# Side-chain replacements in a minibinder for an Rrf2 family regulator

The target, an Rrf2 family transcriptional regulator from Myxococcota: MLRLSNRGRYALRAVFDLALHGEAPVQVRDVATRQRIPLRFLEQIFQLLKRGGLVDSKRGPRGGFSLAREPDEMRLGDVLRAVEGPVVLAEKTAARRPRRAAKRDKSDKRDEVDARDVTDAVLADLSRSVEQCFDGITVQDLCARGERVALAARARTASTPYVI

The starting design, a 91-residue minibinder: EKEEYKSITSRFILVKIRYRVRKFKGNRELYRKLRRLLRRLFNAPSSEGIKILEEMAEVLKKHGEGDFSKEDVRELLEVIAELMELLKAEQ

Computed backbone of the complex, before any changes:
């Protein structure tokens, strides 16, 4: 099963929180509280996002972080690359060793594409496809999905006749 | 005090308003007015937020459909009304 790392998940929560609160800088402590992210870990995440050009910082008592781009101009792939690097499904192997010829008679061994190389190429293609999927999704798209989730949850609560 | 300002649901609808306001970039004066109201709205308490939303609706109605489709204006007014109703319910 593919899973985002804790760093990736927390980075997405942080960017969500900035989008939800964000015409002015937001303090790291407030994001950590709302999103239940360990403060020290979140500080590291914000430094990675800043290096990636995804957030800006401002010093001083009104300081904090803000999105450096509009949410509809910020890709999920940009956020994940800033904190985790590119998507890699294929393991990088050591330099390929020459295949030892299985000599049976003189007609074999030419033409054959190395099966390992084909498999590695297929996995590299899948990695690019996953990355393209992430690059097709904006932070604004995630907020639209969040709206639907929040509205559905609110409707379920409002229709419950008794709640303990 | 601040926790009762806007719910998570209200914040998502506010983000939707901000996104739809970008459709009005073609009129710099209108866009500037709408962006100023958005900045105030993000940080205002719920009761003040309702007044700001009313002001946004009035600005949209006054400026009419210059270079914008009537549908874009109507859609933004609908989301403004949706958020107003939600903020009233949260008071």
């Amino acid at each position: 099963m593919l899973r985002l790392s804790n760093r990736g998940r927390y980075a997405l929560r942080a960017v969500f929180d900035l989008a939800l609160h964000g015409e002015a800088p937001v303090q790291v402590r407030d994001v950590a509280t709302r999103q239940r992210i360990p403060l020290r870990f979140l500080e590291q995440i914000f430094q990675l996002l800043k290096r990636g050009g995804l957030v800006d910082s401002k010093r001083g008592p009104r300081g904090g972080f803000s999105l450096a781009r509009e949410p509809d101009e910020m890709r999920l792939g940009d956020v994940l690359r800033a904190v985790e690097g590119p998507v890699v499904l294929a393991e990088k192997t050591a330099a390929r060793r020459p295949r030892r010829a299985a000599k049976r008679d003189k007609s074999d061994k030419r033409d054959e594409v190395d099966a390992r190389d084909v498999t590695d190429a297929v996995l590299a293609d899948l990695s690019r496809s996953v990355e393209q999927c992430f690059d097709g999704i904006t932070v604004q798209d995630l907020c639209a999905r969040g709206e639907r989730v929040a509205l559905a949850a609110r409707a379920r609560t409002a229709s419950t006749p008794y709640v303990i | 005090e601040k926790e009762e300002y806007k719910s998570i649901t209200s914040r998502f609808i506010l983000v939707k308003i901000r996104y739809r306001v970008r459709k009005f970039k073609g009129n710099r004066e209108l866009y500037r007015k709408l962006r100023r109201l958005l900045r105030r709205l993000f940080n205002a308490p719920s009761s003040e937020g309702i007044k700001i939303l009313e002001e946004m609706a009035e600005v949209l109605k006054k400026h009419g459909e210059g270079d914008f489709s009537k549908e874009d204006v109507r859609e933004l007014l609908e989301v403004i009304a949706e958020l107003m109703e939600l903020l009233k319910a949260e008071q």

The target site has a largely nonpolar surface that includes Phe16, Leu20, Cys143, Ala150 and Leu151, with Glu147 alongside. Nearby lie the acidic Glu23, Glu70, Asp72 and Glu73. The binder lays helix 1 across this site, with further contacts from helices 2 and 4.

All structures and binding effects described here are computed, not measured. Each candidate is made from the working design, the best so far, and compared with it.

## Arg35Thr

Arg35, in binder helix 2, forms a salt bridge with target Glu23. Threonine here is predicted to be harmless but no improvement, and is not adopted. It makes no consistent contact with the target. The bridge appears dispensable, perhaps because other binder arginines also reach Glu23.

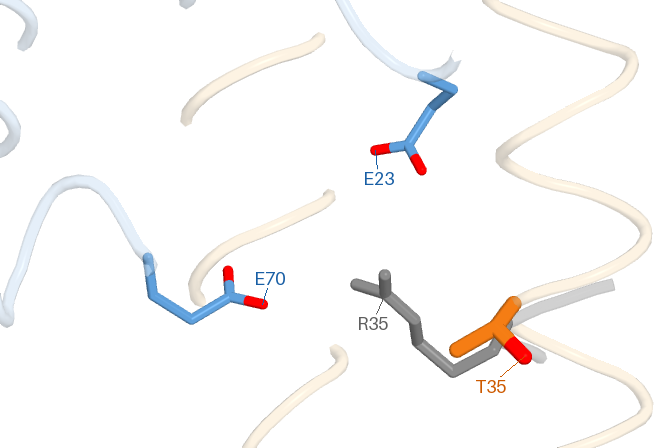
Arg35Thr near target Glu23 and Glu70, with the old side chain in gray, the new one in orange and target residues in blue. Here and below, any dashes link polar atoms that lie close in one sampled model; only those that persist from model to model count as bonds in the text.

## Thr9Ser

Thr9, in binder helix 1, rests against target Ala150 and Leu151. The serine candidate is less likely to bind, by the model, so threonine stays. Serine only grazes these residues, suggesting that threonine's methyl group supplies useful nonpolar contact.

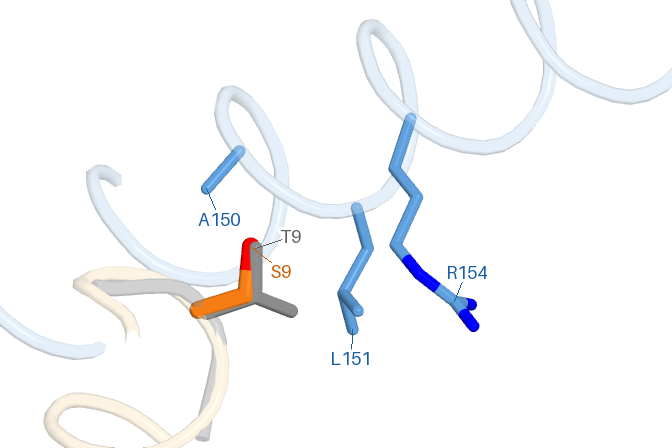
Thr9Ser with target Ala150, Leu151 and Arg154.

## Arg11Leu

From helix 1, binder Arg11 lies against target Leu20 and His21 and hydrogen-bonds to the Leu20 backbone. Leucine is expected to reduce affinity sharply and is rejected. The model cannot place this candidate reliably on the target. A leucine side chain cannot donate the hydrogen bond, which may help anchor the helix.

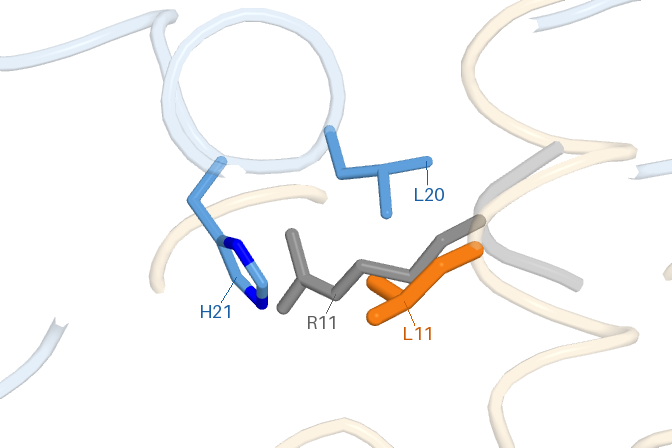
Arg11Leu with target Leu20 and His21.

## Phe12Glu

Binder Phe12, in helix 1, nestles among target Phe16, Leu20, Cys143, Gly146 and Glu147. The predicted effect of glutamate is strongly negative, and phenylalanine remains. No dependable binding arrangement emerges. Burying a carboxylate in mostly nonpolar surroundings, beside the like-charged Glu147, is probably too costly.

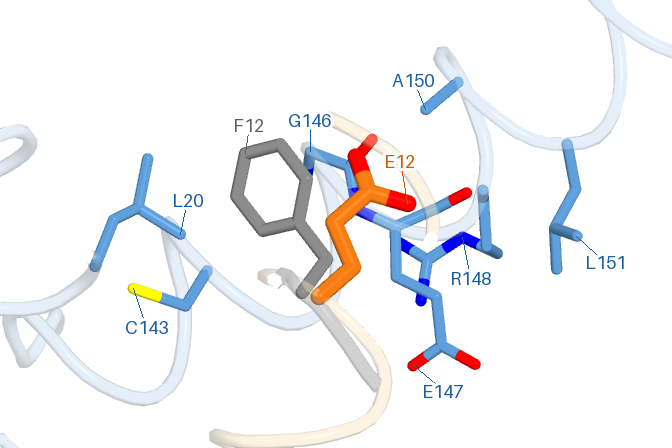
Phe12Glu laid onto the earlier design's pose, with target residues including Leu20, Cys143, Gly146 and Glu147.

## Phe12Leu

Leucine is tried in place of the same ring, in the pocket around target Leu20 and Cys143. This replacement is expected to enhance affinity and enters the working design. Leu12 keeps all of phenylalanine's partners, and binder Arg11 gains a hydrogen bond to target His21. A smaller side chain that is still nonpolar may let the helix seat better.

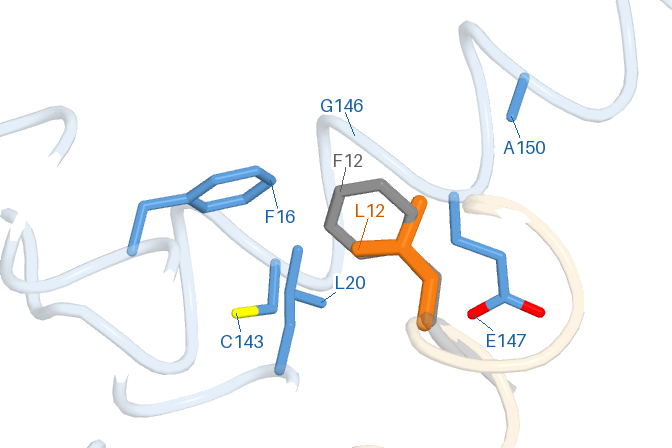
Phe12Leu with target Phe16, Leu20, Cys143, Gly146, Glu147 and Ala150.

## Arg18Phe

In the working design, Arg18 of helix 1 lies against target Glu23 and forms salt bridges with it and Glu70. With phenylalanine, the model finds binding much less likely, so arginine is retained. The candidate's position on the target becomes uncertain. A bulky, uncharged ring probably suits these carboxylates poorly.

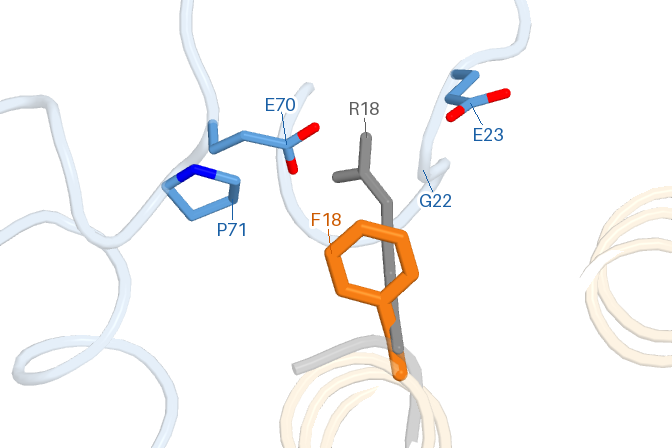
Arg18Phe with target Gly22, Glu23, Glu70 and Pro71.

## Arg22Tyr

Further along helix 1, binder Arg22 contacts target Glu70 and forms salt bridges with Asp72 and Glu73. Tyrosine is predicted to be harmful and is set aside.

Tyr22 still meets Glu70 and hydrogen-bonds to Glu73, but cannot pair charges. Elsewhere, binder Arg39 gains a salt bridge to target Glu23, while Arg11 loses its bond to His21 and Arg18 and Phe42 lose packing against Glu23. A neutral hydroxyl seems a poor substitute for a positive charge in this acidic cluster.

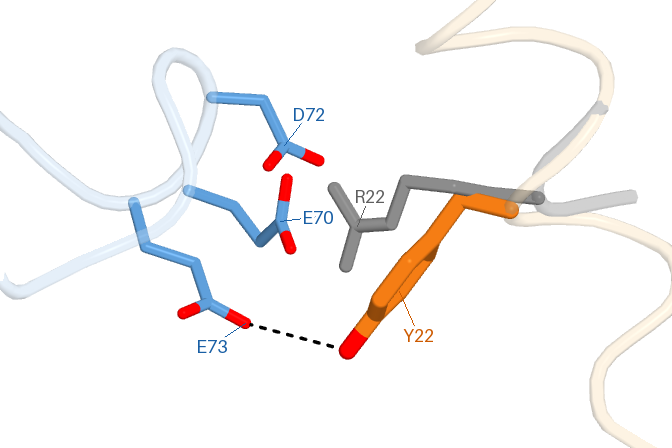
Arg22Tyr with target Glu70, Asp72 and Glu73.

## Ala89Lys

Ala89, in binder helix 4, just brushes target Arg154. Lysine leaves predicted affinity about the same and is not carried forward. It finds no lasting partner, and binder Arg39 loses its packing against target Glu23. Position 89 appears too peripheral to matter much.

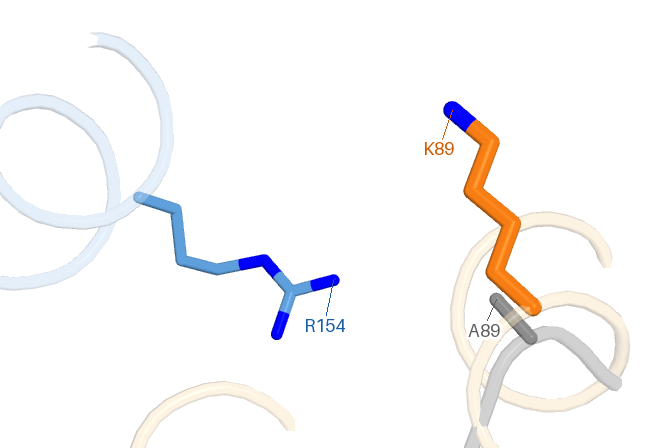
Ala89Lys near target Arg154.

## Thr9Leu

Binder Thr9, against target Ala150 and Leu151, is now replaced by leucine. The predicted effect is positive, and Leu9 joins Leu12 in the working design. It meets the same partners, although binder Lys16 and Leu86 lose packing against target Glu147 and Arg154, respectively. The series from serine through threonine to leucine suggests that this patch favors more nonpolar surface.

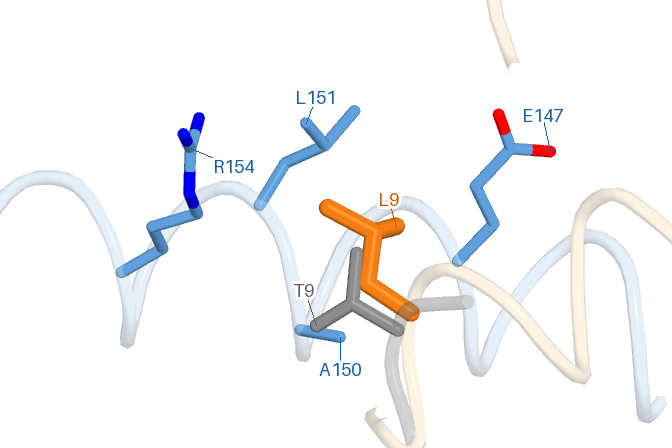
Thr9Leu with target Glu147, Ala150, Leu151 and Arg154.

## Ile8Leu

Ile8, in binder helix 1, makes glancing contact with target Phe16, Leu20 and Ala150. Its isomer leucine is predicted to be neutral, so isoleucine stays. Leu8 settles against Phe16, but the two similar side chains apparently serve equally well.

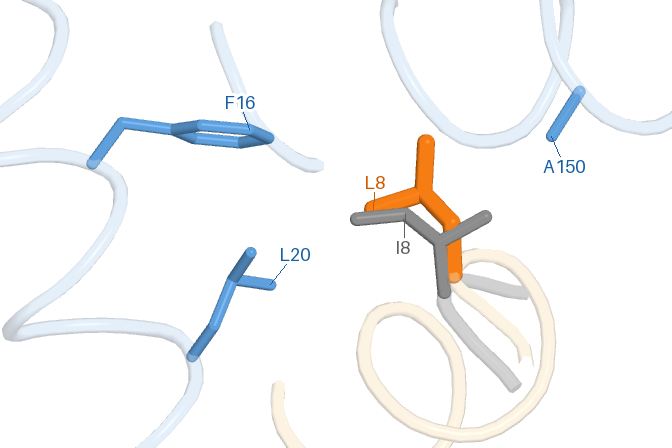
Ile8Leu with target Phe16, Leu20 and Ala150.

## Tyr19Gly

Binder Tyr19, in helix 1, leans on target Asp72 and Gln140. The glycine candidate is more likely to bind, by the model, and becomes the working design.

Gly19 itself scarcely reaches Gln140, but its neighbors adjust. Binder Val15 gains a backbone hydrogen bond with Gln140, Lys16 regains packing against Glu147, and Arg18 meets Pro71. Target Glu23 loses its salt bridge with Arg18 and its packing with Phe42. Although glycine usually destabilizes helices, removing the ring may let this one approach the target more closely.

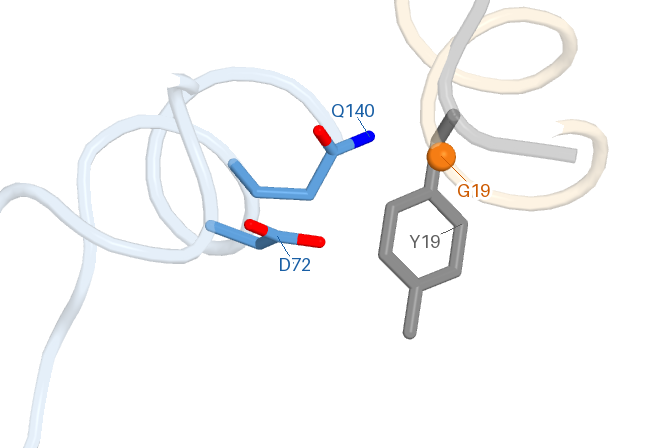
Tyr19Gly with target Asp72 and Gln140.

## His63Tyr

His63, in binder helix 3, has no regular contact with the target. Tyrosine makes no clear difference to predicted binding and is not kept. It too lies away from the interface, which likely explains the result.

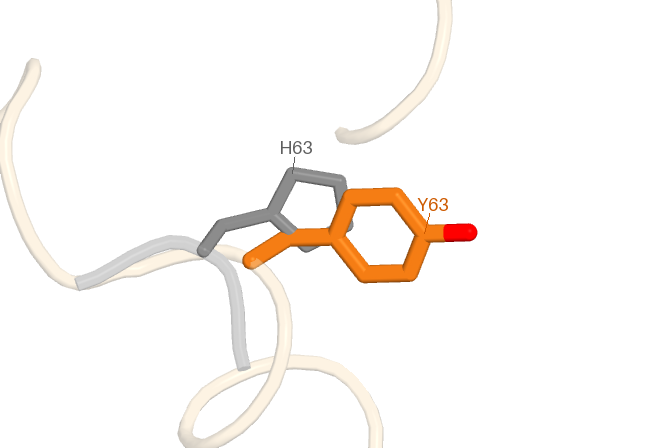
His63Tyr, with no target residue close enough to be drawn.

## Val15His

In helix 1, binder Val15 fits against target Leu20 and Cys143, and makes a backbone hydrogen bond with Gln140. Histidine is predicted to be very harmful, and valine remains.

His15 nevertheless touches Ala19, Leu20, Pro71, Gln140 and Cys143, and hydrogen-bonds to Gln140 and the Ala19 backbone. Binder Arg18 recovers its bridge to Glu23, while Phe42 loses contact with Leu20. These contacts do not explain so large a penalty. The bigger, polar ring may crowd the site or be costly to bury.

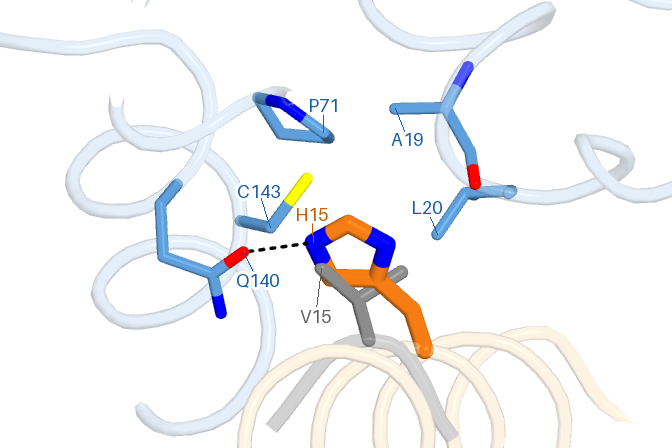
Val15His with target Ala19, Leu20, Pro71, Gln140 and Cys143.

## Glu4Asp

Glu4 sits in a loop near the binder's N terminus, without a persistent target partner. Shortening it to aspartate is expected to leave affinity essentially unchanged, and the replacement is dropped. Asp4 keeps the charge and also stays clear of the target. Binder Lys16 loses packing against target Glu147, at no evident cost.

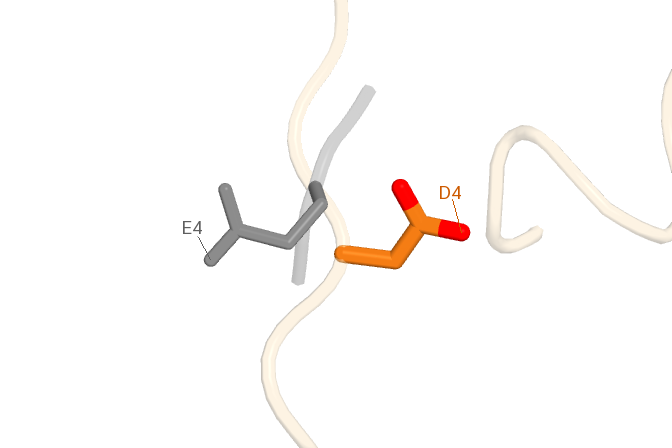
Glu4Asp, with no target residue near enough to be shown.

## Lys25Arg

Lys25, in the binder loop after helix 1, does not consistently engage the target. The predicted effect of arginine is negligible, so lysine stays. Arg25 skims target Glu73, probably too lightly to add anything.

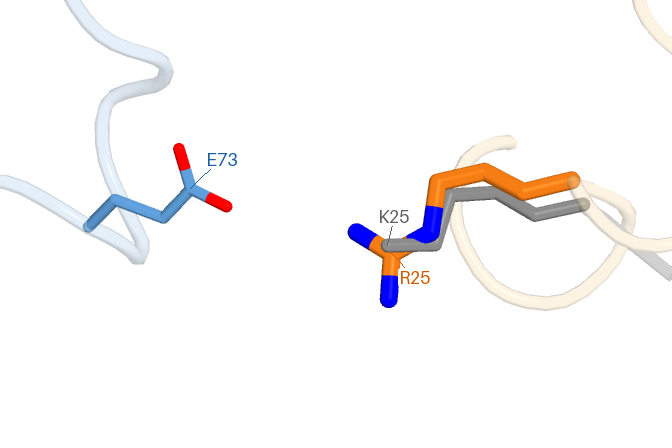
Lys25Arg near target Glu73.

## The final design

The best design overall carries Thr9Leu + Phe12Leu + Tyr19Gly: EKEEYKSILSRLILVKIRGRVRKFKGNRELYRKLRRLLRRLFNAPSSEGIKILEEMAEVLKKHGEGDFSKEDVRELLEVIAELMELLKAEQ

By the model, it is far more likely to bind than the starting design, and its interface is predicted with confidence.

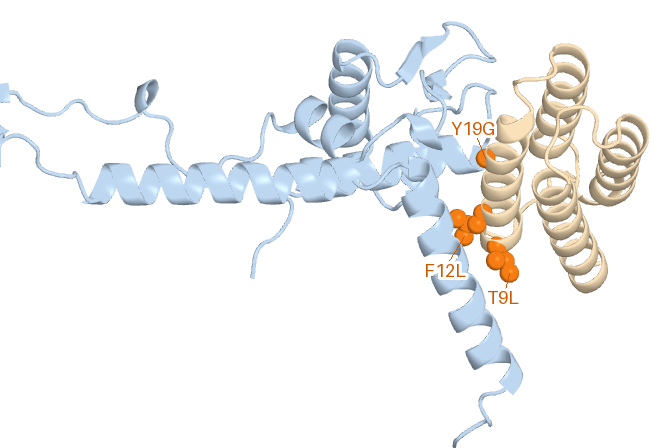
The final complex, with the target in pale blue, the binder in pale orange and side chains that differ from the start as orange spheres.

## What the target asks of a binder

Binder helix 1 carries the interface. The predictions favor aliphatic side chains along its nonpolar face: leucine at 9 against target Ala150 and Leu151, leucine at 12 among Phe16, Leu20 and Cys143, and compact valine at 15. At 19, beside target Gln140, they prefer glycine to tyrosine, apparently for the room it leaves.

They also favor arginine at 11, where it reaches the target's Leu20 backbone, and at 18 and 22, facing the acidic stretch of Glu70, Asp72 and Glu73. The replacements tried at 4, 8, 25, 35, 63 and 89 make little predicted difference.

The changes to avoid, by the model, are serine at 9, a negative charge at 12, histidine at 15, and uncharged substitutes like those tried for the arginines at 11, 18 and 22. A side chain's suitability for its surroundings appears to matter more than how many neighbors it touches.